Engineer: The target is a tetratricopeptide repeat protein from Hahella, and the sequence here may be just one domain of it. The binder is a 75-residue minibinder. Both chains are numbered from their first residue.

Target sequence: MMDLSLFEGDELLALARLDVDAKRIDEALAKLKRAYQLPEFPPEVESLLAKIYAQLDLLERASFHYESFLARETKAVLERFQYGMVQFEQGIKDRALQVWAEVLEDEPTHPPSLFYASLANVELGNENEARRLIDILLKSAPVDNLYFNRAKTLLQDLDGRRSQAESMSDLKEADHLYN

Starting binder: MILGYTLEELDAMDEETFVSIFMKALGIPEQLAENLYAIFRTRMKEAEEKNFTEEEMAAMEQKFRKLVDRAAAAR

Where does the binder sit, and what holds it there?

Analyst: It sits on the target's N-terminal end. Met1, Met2, Phe7 and Glu8 lie in loops there, and Leu6, Asp10, Glu11, Ala14, Leu15 and Leu18 lie in helices. So the site is a greasy surface with three acids in it. The binder covers it with helices 3 and 4. From helix 3, Leu32, Asn35, Ile39 and Thr42 lie against the surface while Arg43 pairs with target Asp10. From helix 4, Leu67 covers Phe7 and Glu11, Lys63 pairs with Asp10, and Arg70 pairs with Glu8 and Glu11. All of this is computed, not measured: a structure prediction model supplies the poses, and how it rates each interface supplies the verdicts.

Engineer: The first step is R43V/L67Y. It swaps a charged residue on helix 3 for a small greasy one, and a leucine on helix 4 for a tyrosine. What happens?

Analyst: The pair is predicted to destabilize the complex strongly, so the starting design remains the template. Arg43 had a salt bridge with target Asp10, and Leu67 lay on Phe7 and Glu11. The model cannot settle on a placement for the variant, so there are no new contacts to compare. Losing a positive charge opposite an acid probably hurts, but the two edits came together and neither can be blamed alone.

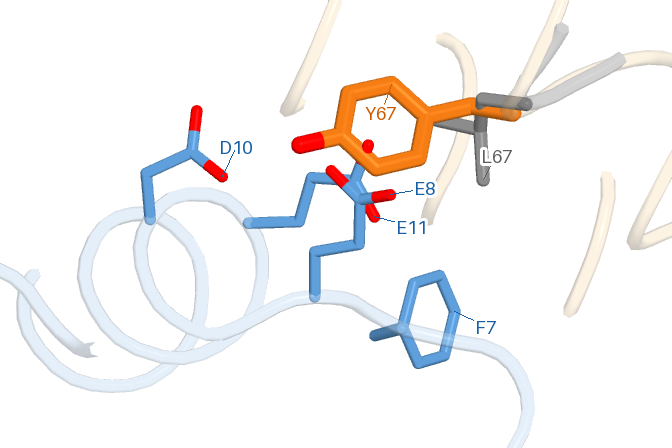
L67Y on binder helix 4, laid onto the earlier design's pose, near target Phe7, Glu8, Asp10 and Glu11; the old side chain is gray, the new one orange and the target's residues blue. Here and below, any dashes link polar atoms that lie close in one sampled model; the text goes by what most predictions agree on, which may be fewer bonds.

Engineer: Next is N35A, a single edit in the middle of helix 3. Asparagine is polar, and alanine is small and nonpolar. Does the interface miss the amide?

Analyst: No, N35A comes out ahead in the prediction and becomes the template. Asn35 rested against target Met2 and Leu15, and Ala35 touches the same two. The neighboring Gln31 also gains a hydrogen bond to the backbone of Met2. A likely reason is polarity: both target side chains are greasy, and an amide facing them has little to bond with.

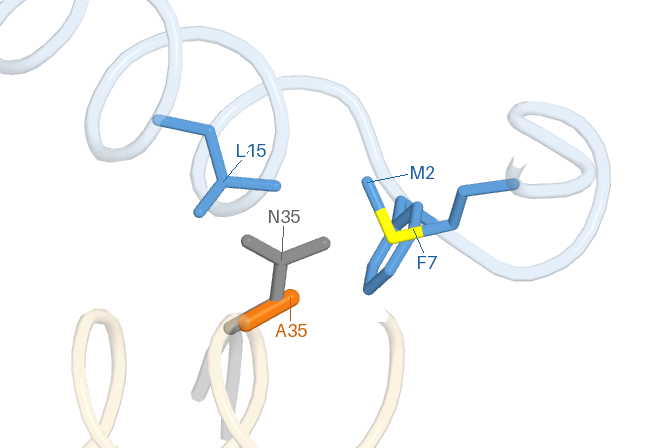
N35A on binder helix 3, with target Met2, Phe7 and Leu15.

Engineer: On that template, the step is A38G/R43M, both on helix 3. Arg43 still pairs with target Asp10 and also bonds to its backbone, and methionine can do neither. Ala38 only grazes Leu15 and Leu18. How does this fare?

Analyst: The pair is predicted to stabilize the complex, and the template now carries N35A/A38G/R43M. The contacts do not explain the gain. Met43 makes no steady contact with the target, and Gly38 merely brushes Leu18. One reason the loss may be bearable is charge: Lys63 still pairs with Asp10, so that acid keeps a positive partner. The credit cannot be divided between the two edits.

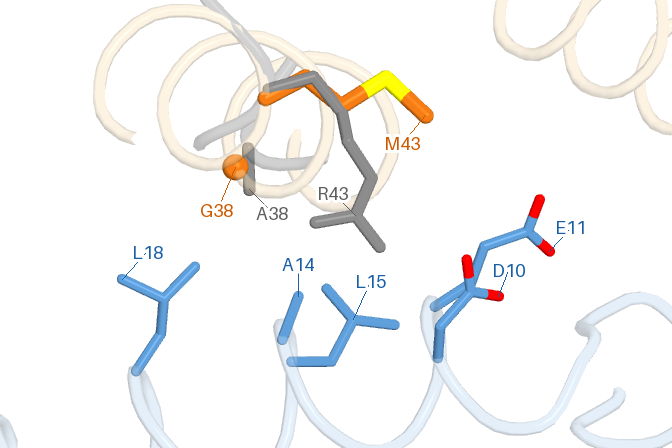
R43M and A38G on binder helix 3, with target Asp10, Glu11, Ala14, Leu15 and Leu18.

Engineer: Now L67R/A74G on helix 4. Arginine at 67 would face target Glu11, and Ala74 has only a light touch on Leu6. Is a new charge pair worth a leucine?

Analyst: Not here: the step falls far behind in the prediction, and the template stands. Arg67 does form a salt bridge with Glu11 and a hydrogen bond to the backbone of Leu6, and it still lies on Phe7 and Glu11. Yet the whole pose shifts. Arginine is longer than leucine and charged, so it may not fit the same space without moving the helix. Gly74 touches Leu6 as lightly as Ala74 did, though its share of the loss is not isolated.

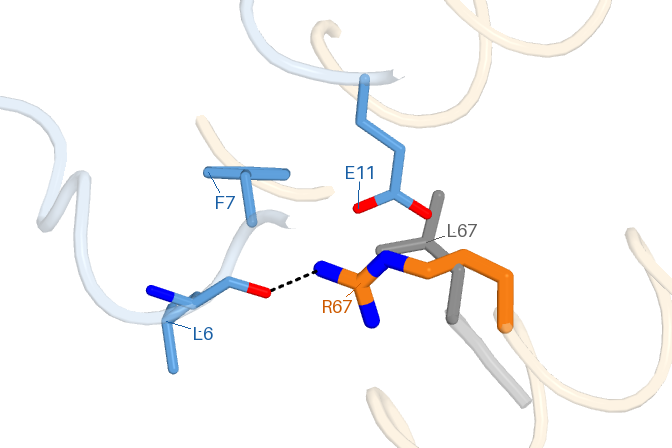
L67R on binder helix 4, with target Leu6, Phe7 and Glu11.

Engineer: The next step is Q31E/R75Q. Residue 31 is at the edge of helix 3 near target Met1 and Met2, and residue 75 is the binder's last, in a loop. What do these do?

Analyst: Very little: the prediction puts the pair level with the template, which is kept. Gln31 had only a slight touch on the two methionines, whereas Glu31 settles against Met2. Arg75 had no steady contact with the target, and neither does Gln75. The extra contact at 31 brings no visible gain, perhaps because a charged side chain gets little from a greasy one.

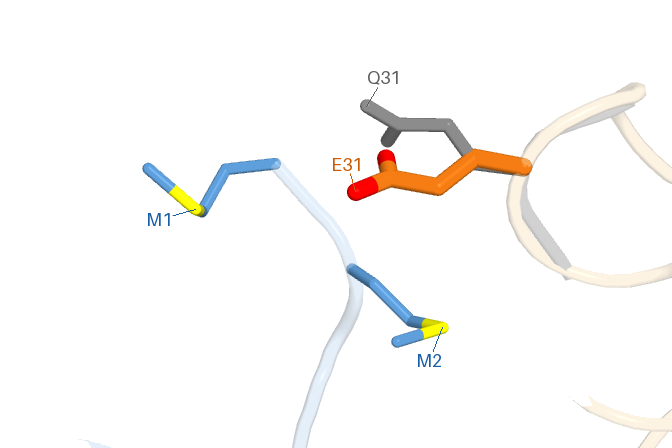
Q31E on binder helix 3, with target Met1 and Met2.

Engineer: Position 31 comes up again in Q31Y/K63Y, which puts in two tyrosines. Lys63, on helix 4, currently pairs with target Glu8 and Asp10. Can aromatic rings do the job?

Analyst: The step is predicted to destabilize the complex by a wide margin, so nothing carries forward. Tyr63 bonds to Glu11 and lies against it, but both salt bridges of Lys63 are gone. Tyr31 rests on Met2. Around them, Ala35 trades Met2 for Phe7, and Leu67 loses Phe7. The plainest inference is charge: tyrosine is neutral and cannot replace lysine beside two acids. How much Tyr31 adds to the damage is unknown.

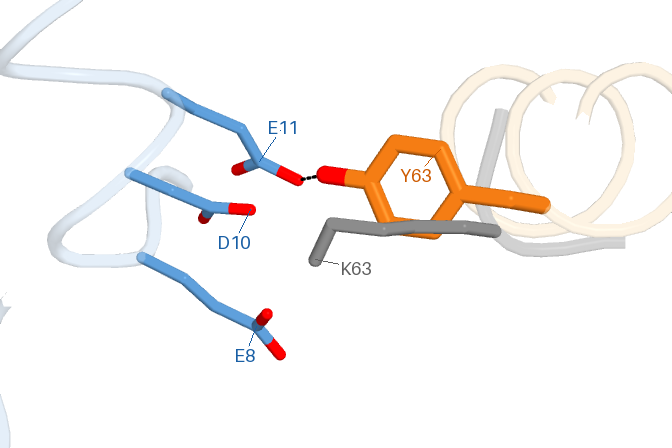
K63Y on binder helix 4, with target Glu8, Asp10 and Glu11.

Engineer: Then E8Q/A71I. The binder's own Glu8 is on helix 1, away from the target, while Ala71 on helix 4 just grazes target Leu6. Does a bigger greasy residue at 71 help?

Analyst: There is no real change in the prediction, and the template stays. Ile71 now lies against target Phe7, a contact Ala71 did not have. Gln8, like the glutamate before it, has no steady contact. The added greasy contact is sensible chemistry, but the contacts do not show why it fails to pay.

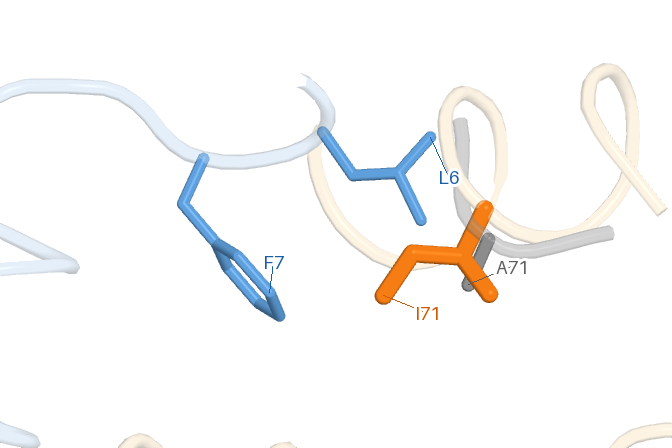
A71I on binder helix 4, with target Leu6 and Phe7.

Engineer: L67I is a single edit, and a gentle one: same atoms, different branching. What does helix 4 make of it?

Analyst: It comes out behind in the prediction, plainly though not drastically, and Leu67 is retained. Leucine covers both Phe7 and Glu11, while isoleucine keeps Glu11 and loses Phe7. The two side chains are equally greasy, so shape is the likely difference. This is the cleanest evidence at position 67, since nothing else changed.

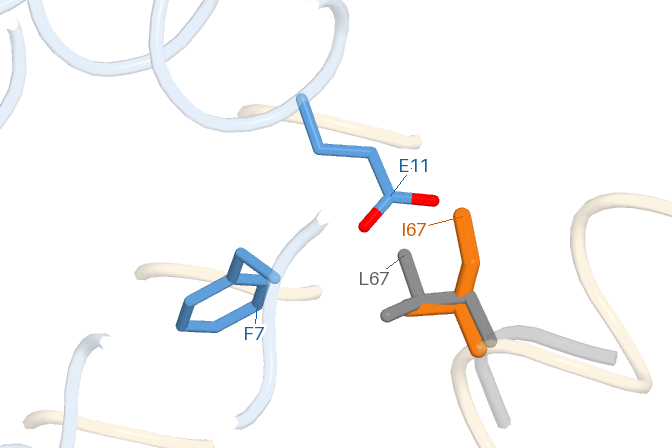
L67I on binder helix 4, with target Phe7 and Glu11.

Engineer: T42S trims one methyl group near the end of helix 3, where Thr42 rests on target Ala14. Is that methyl needed?

Analyst: Apparently not, as the variant ranks about even with the template, which is unchanged. Ser42 only skims Ala14, so some contact is lost. The methyl group is small, and so, it seems, is its contribution.

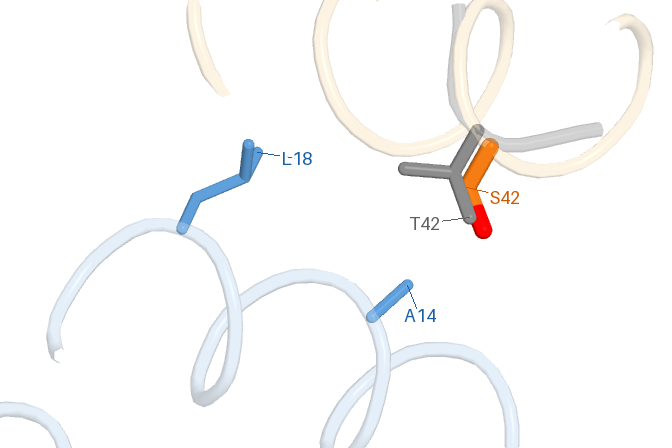
T42S on binder helix 3, with target Ala14 and Leu18.

Engineer: A35R/A74M returns to position 35, now alanine, and puts a long charged side chain there. Methionine goes in at 74, next to target Leu6. What follows?

Analyst: A heavy predicted loss, and the template holds. Ala35 lay against Met2 and Leu15, but the model finds no reliable placement for the variant, so its new contacts are unknown. Arginine is probably too large and too charged for a spot between greasy side chains. Met74 was changed at the same time, so the blame is not proven.

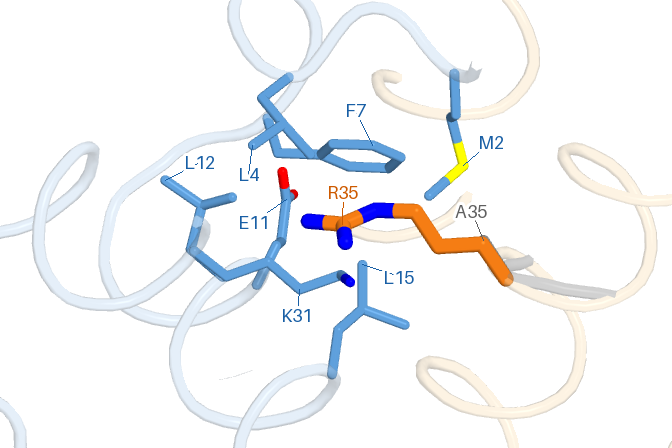
A35R on binder helix 3, laid onto the earlier design's pose, with target Met2, Leu4, Phe7, Glu11, Leu12, Leu15 and Lys31.

Engineer: What about L32R/L67F? Leu32 on helix 3 touches target Met2, Leu6 and Phe7, and Leu67 faces it from helix 4.

Analyst: This step is predicted to destabilize the complex severely, and both leucines stay in the template. Arg32 gains a salt bridge with Glu11 but keeps only Phe7 of its three greasy contacts. Phe67 lies on Asp10 and Glu11 instead of Phe7 and Glu11. The pose shifts, and Lys63 loses its salt bridge with Asp10. A charged residue is a poor substitute in a greasy patch, which may be part of the cause, but the edits are not separated.

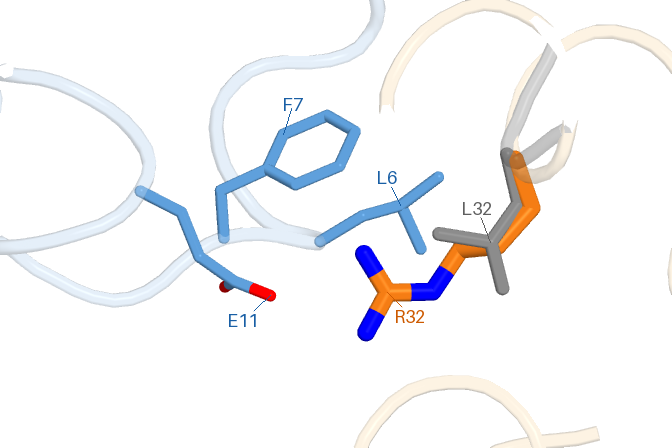
L32R on binder helix 3, with the old binder laid onto the new pose, and target Leu6, Phe7 and Glu11.

Engineer: Here is Q31E alone, without the change at 75. Does it behave differently?

Analyst: No, it is again on a par with the template, which does not change. Glu31 rests on Met2 as it did in the earlier pair. Gln31 had little contact to lose, so this edge position seems to accept either side chain.

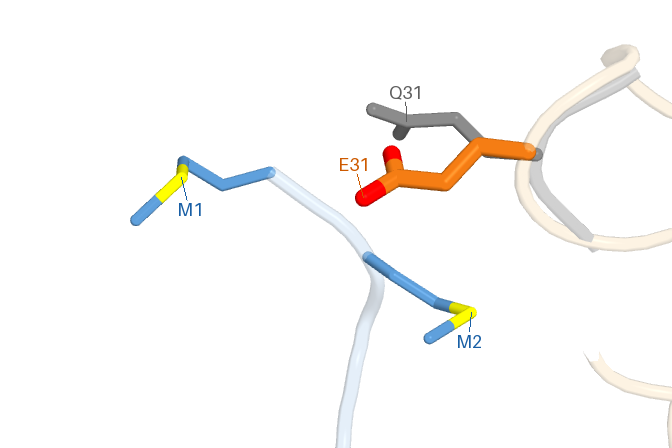
Q31E on binder helix 3, with target Met1 and Met2.

Engineer: R70Q/A71Q changes two neighbors on helix 4. Arg70 holds salt bridges with target Glu8 and Glu11, and a hydrogen bond to the backbone of Leu6. Can glutamine stand in?

Analyst: The pair drops far behind in the prediction, so Arg70 and Ala71 remain. The model no longer gives a trustworthy pose, and the new contacts cannot be read. Glutamine is polar but uncharged, so it cannot form either salt bridge, which is the likeliest reason. Gln71 may contribute too.

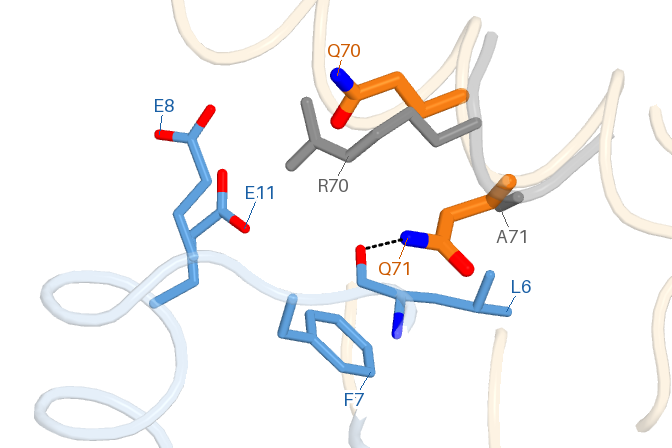
R70Q and A71Q on binder helix 4, with target Leu6, Phe7, Glu8 and Glu11.

Engineer: E30R reverses a charge on helix 3. Does the target notice?

Analyst: It seems not to: the prediction shows no meaningful difference, and the template is kept. Neither Glu30 nor Arg30 has a steady contact with the target, so a neutral result is what one would expect.

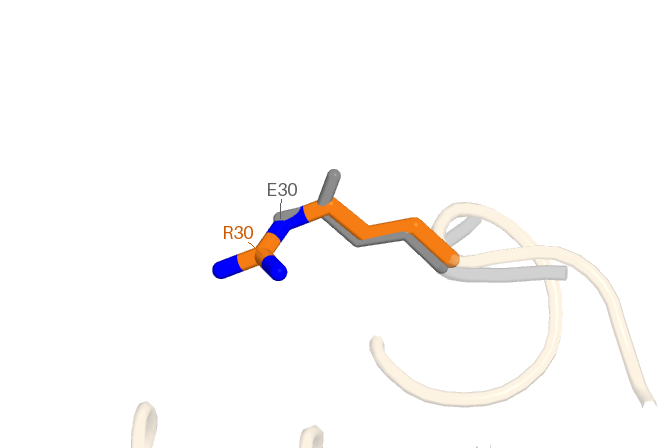
E30R on binder helix 3, with no target residue close enough to be drawn.

Engineer: Finally, L32I/L67F, which keeps both positions greasy. Is greasy enough?

Analyst: It is not, since the step is predicted to destabilize the complex strongly. Ile32 keeps Met2 and Leu6 but loses Phe7. Phe67 still lies on Phe7 and Glu11, and Ala35 moves from Met2 to Phe7. Side-chain shape may matter here as well as greasiness, though the contacts alone do not account for so large a drop.

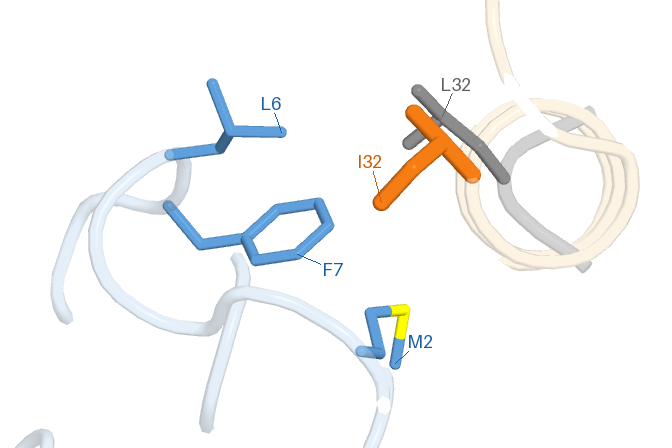
L32I on binder helix 3, with target Met2, Leu6 and Phe7.

Engineer: Which design is the overall best, then?

Analyst: The one with N35A/A38G/R43M, which comes out ahead of the starting design in the prediction, with a confidently modelled interface. Whether it really binds is unknown.

Final binder: MILGYTLEELDAMDEETFVSIFMKALGIPEQLAEALYGIFRTMMKEAEEKNFTEEEMAAMEQKFRKLVDRAAAAR

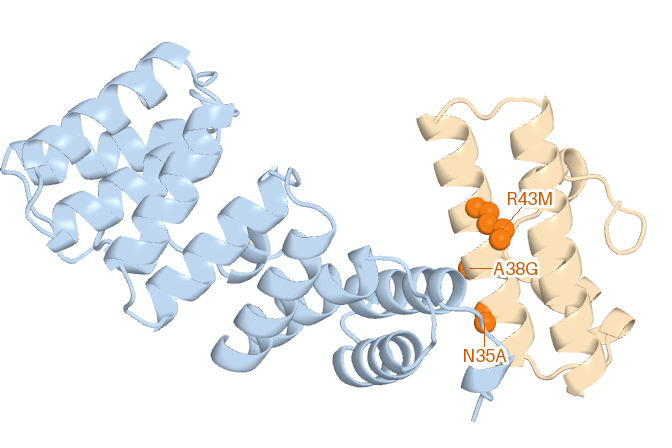
The whole final complex, target pale blue and binder pale orange, with the side chains that differ from the start as orange spheres.

Engineer: What does this target want from a binder?

Analyst: The predictions favor a greasy core flanked by positive charge. Leu67 is the clearest case: isoleucine alone does worse, and tyrosine, arginine and phenylalanine appear only in steps that fail badly. Leucine also looks best at 32, although both replacements there came with L67F. At 35 the predictions favor something small and nonpolar facing Met2 and Leu15. Ile39 touches Phe7, Glu11 and Leu15 and was never varied, so its importance is only inferred.

For the acids, the predictions favor keeping Lys63 near Glu8 and Asp10, and Arg70 near Glu8 and Glu11. Neutral replacements at both sites fail, though always alongside a second edit. Position 43 can do without its charge, at least when methionine arrives with A38G.

Other places are forgiving. Serine serves as well as threonine at 42, glutamate as well as glutamine at 31, and residue 30 can switch charge. What the predictions advise against is placing a charge in the greasy center to win one more salt bridge: at 32 and 67 the new pair forms, and the complex still comes out far behind.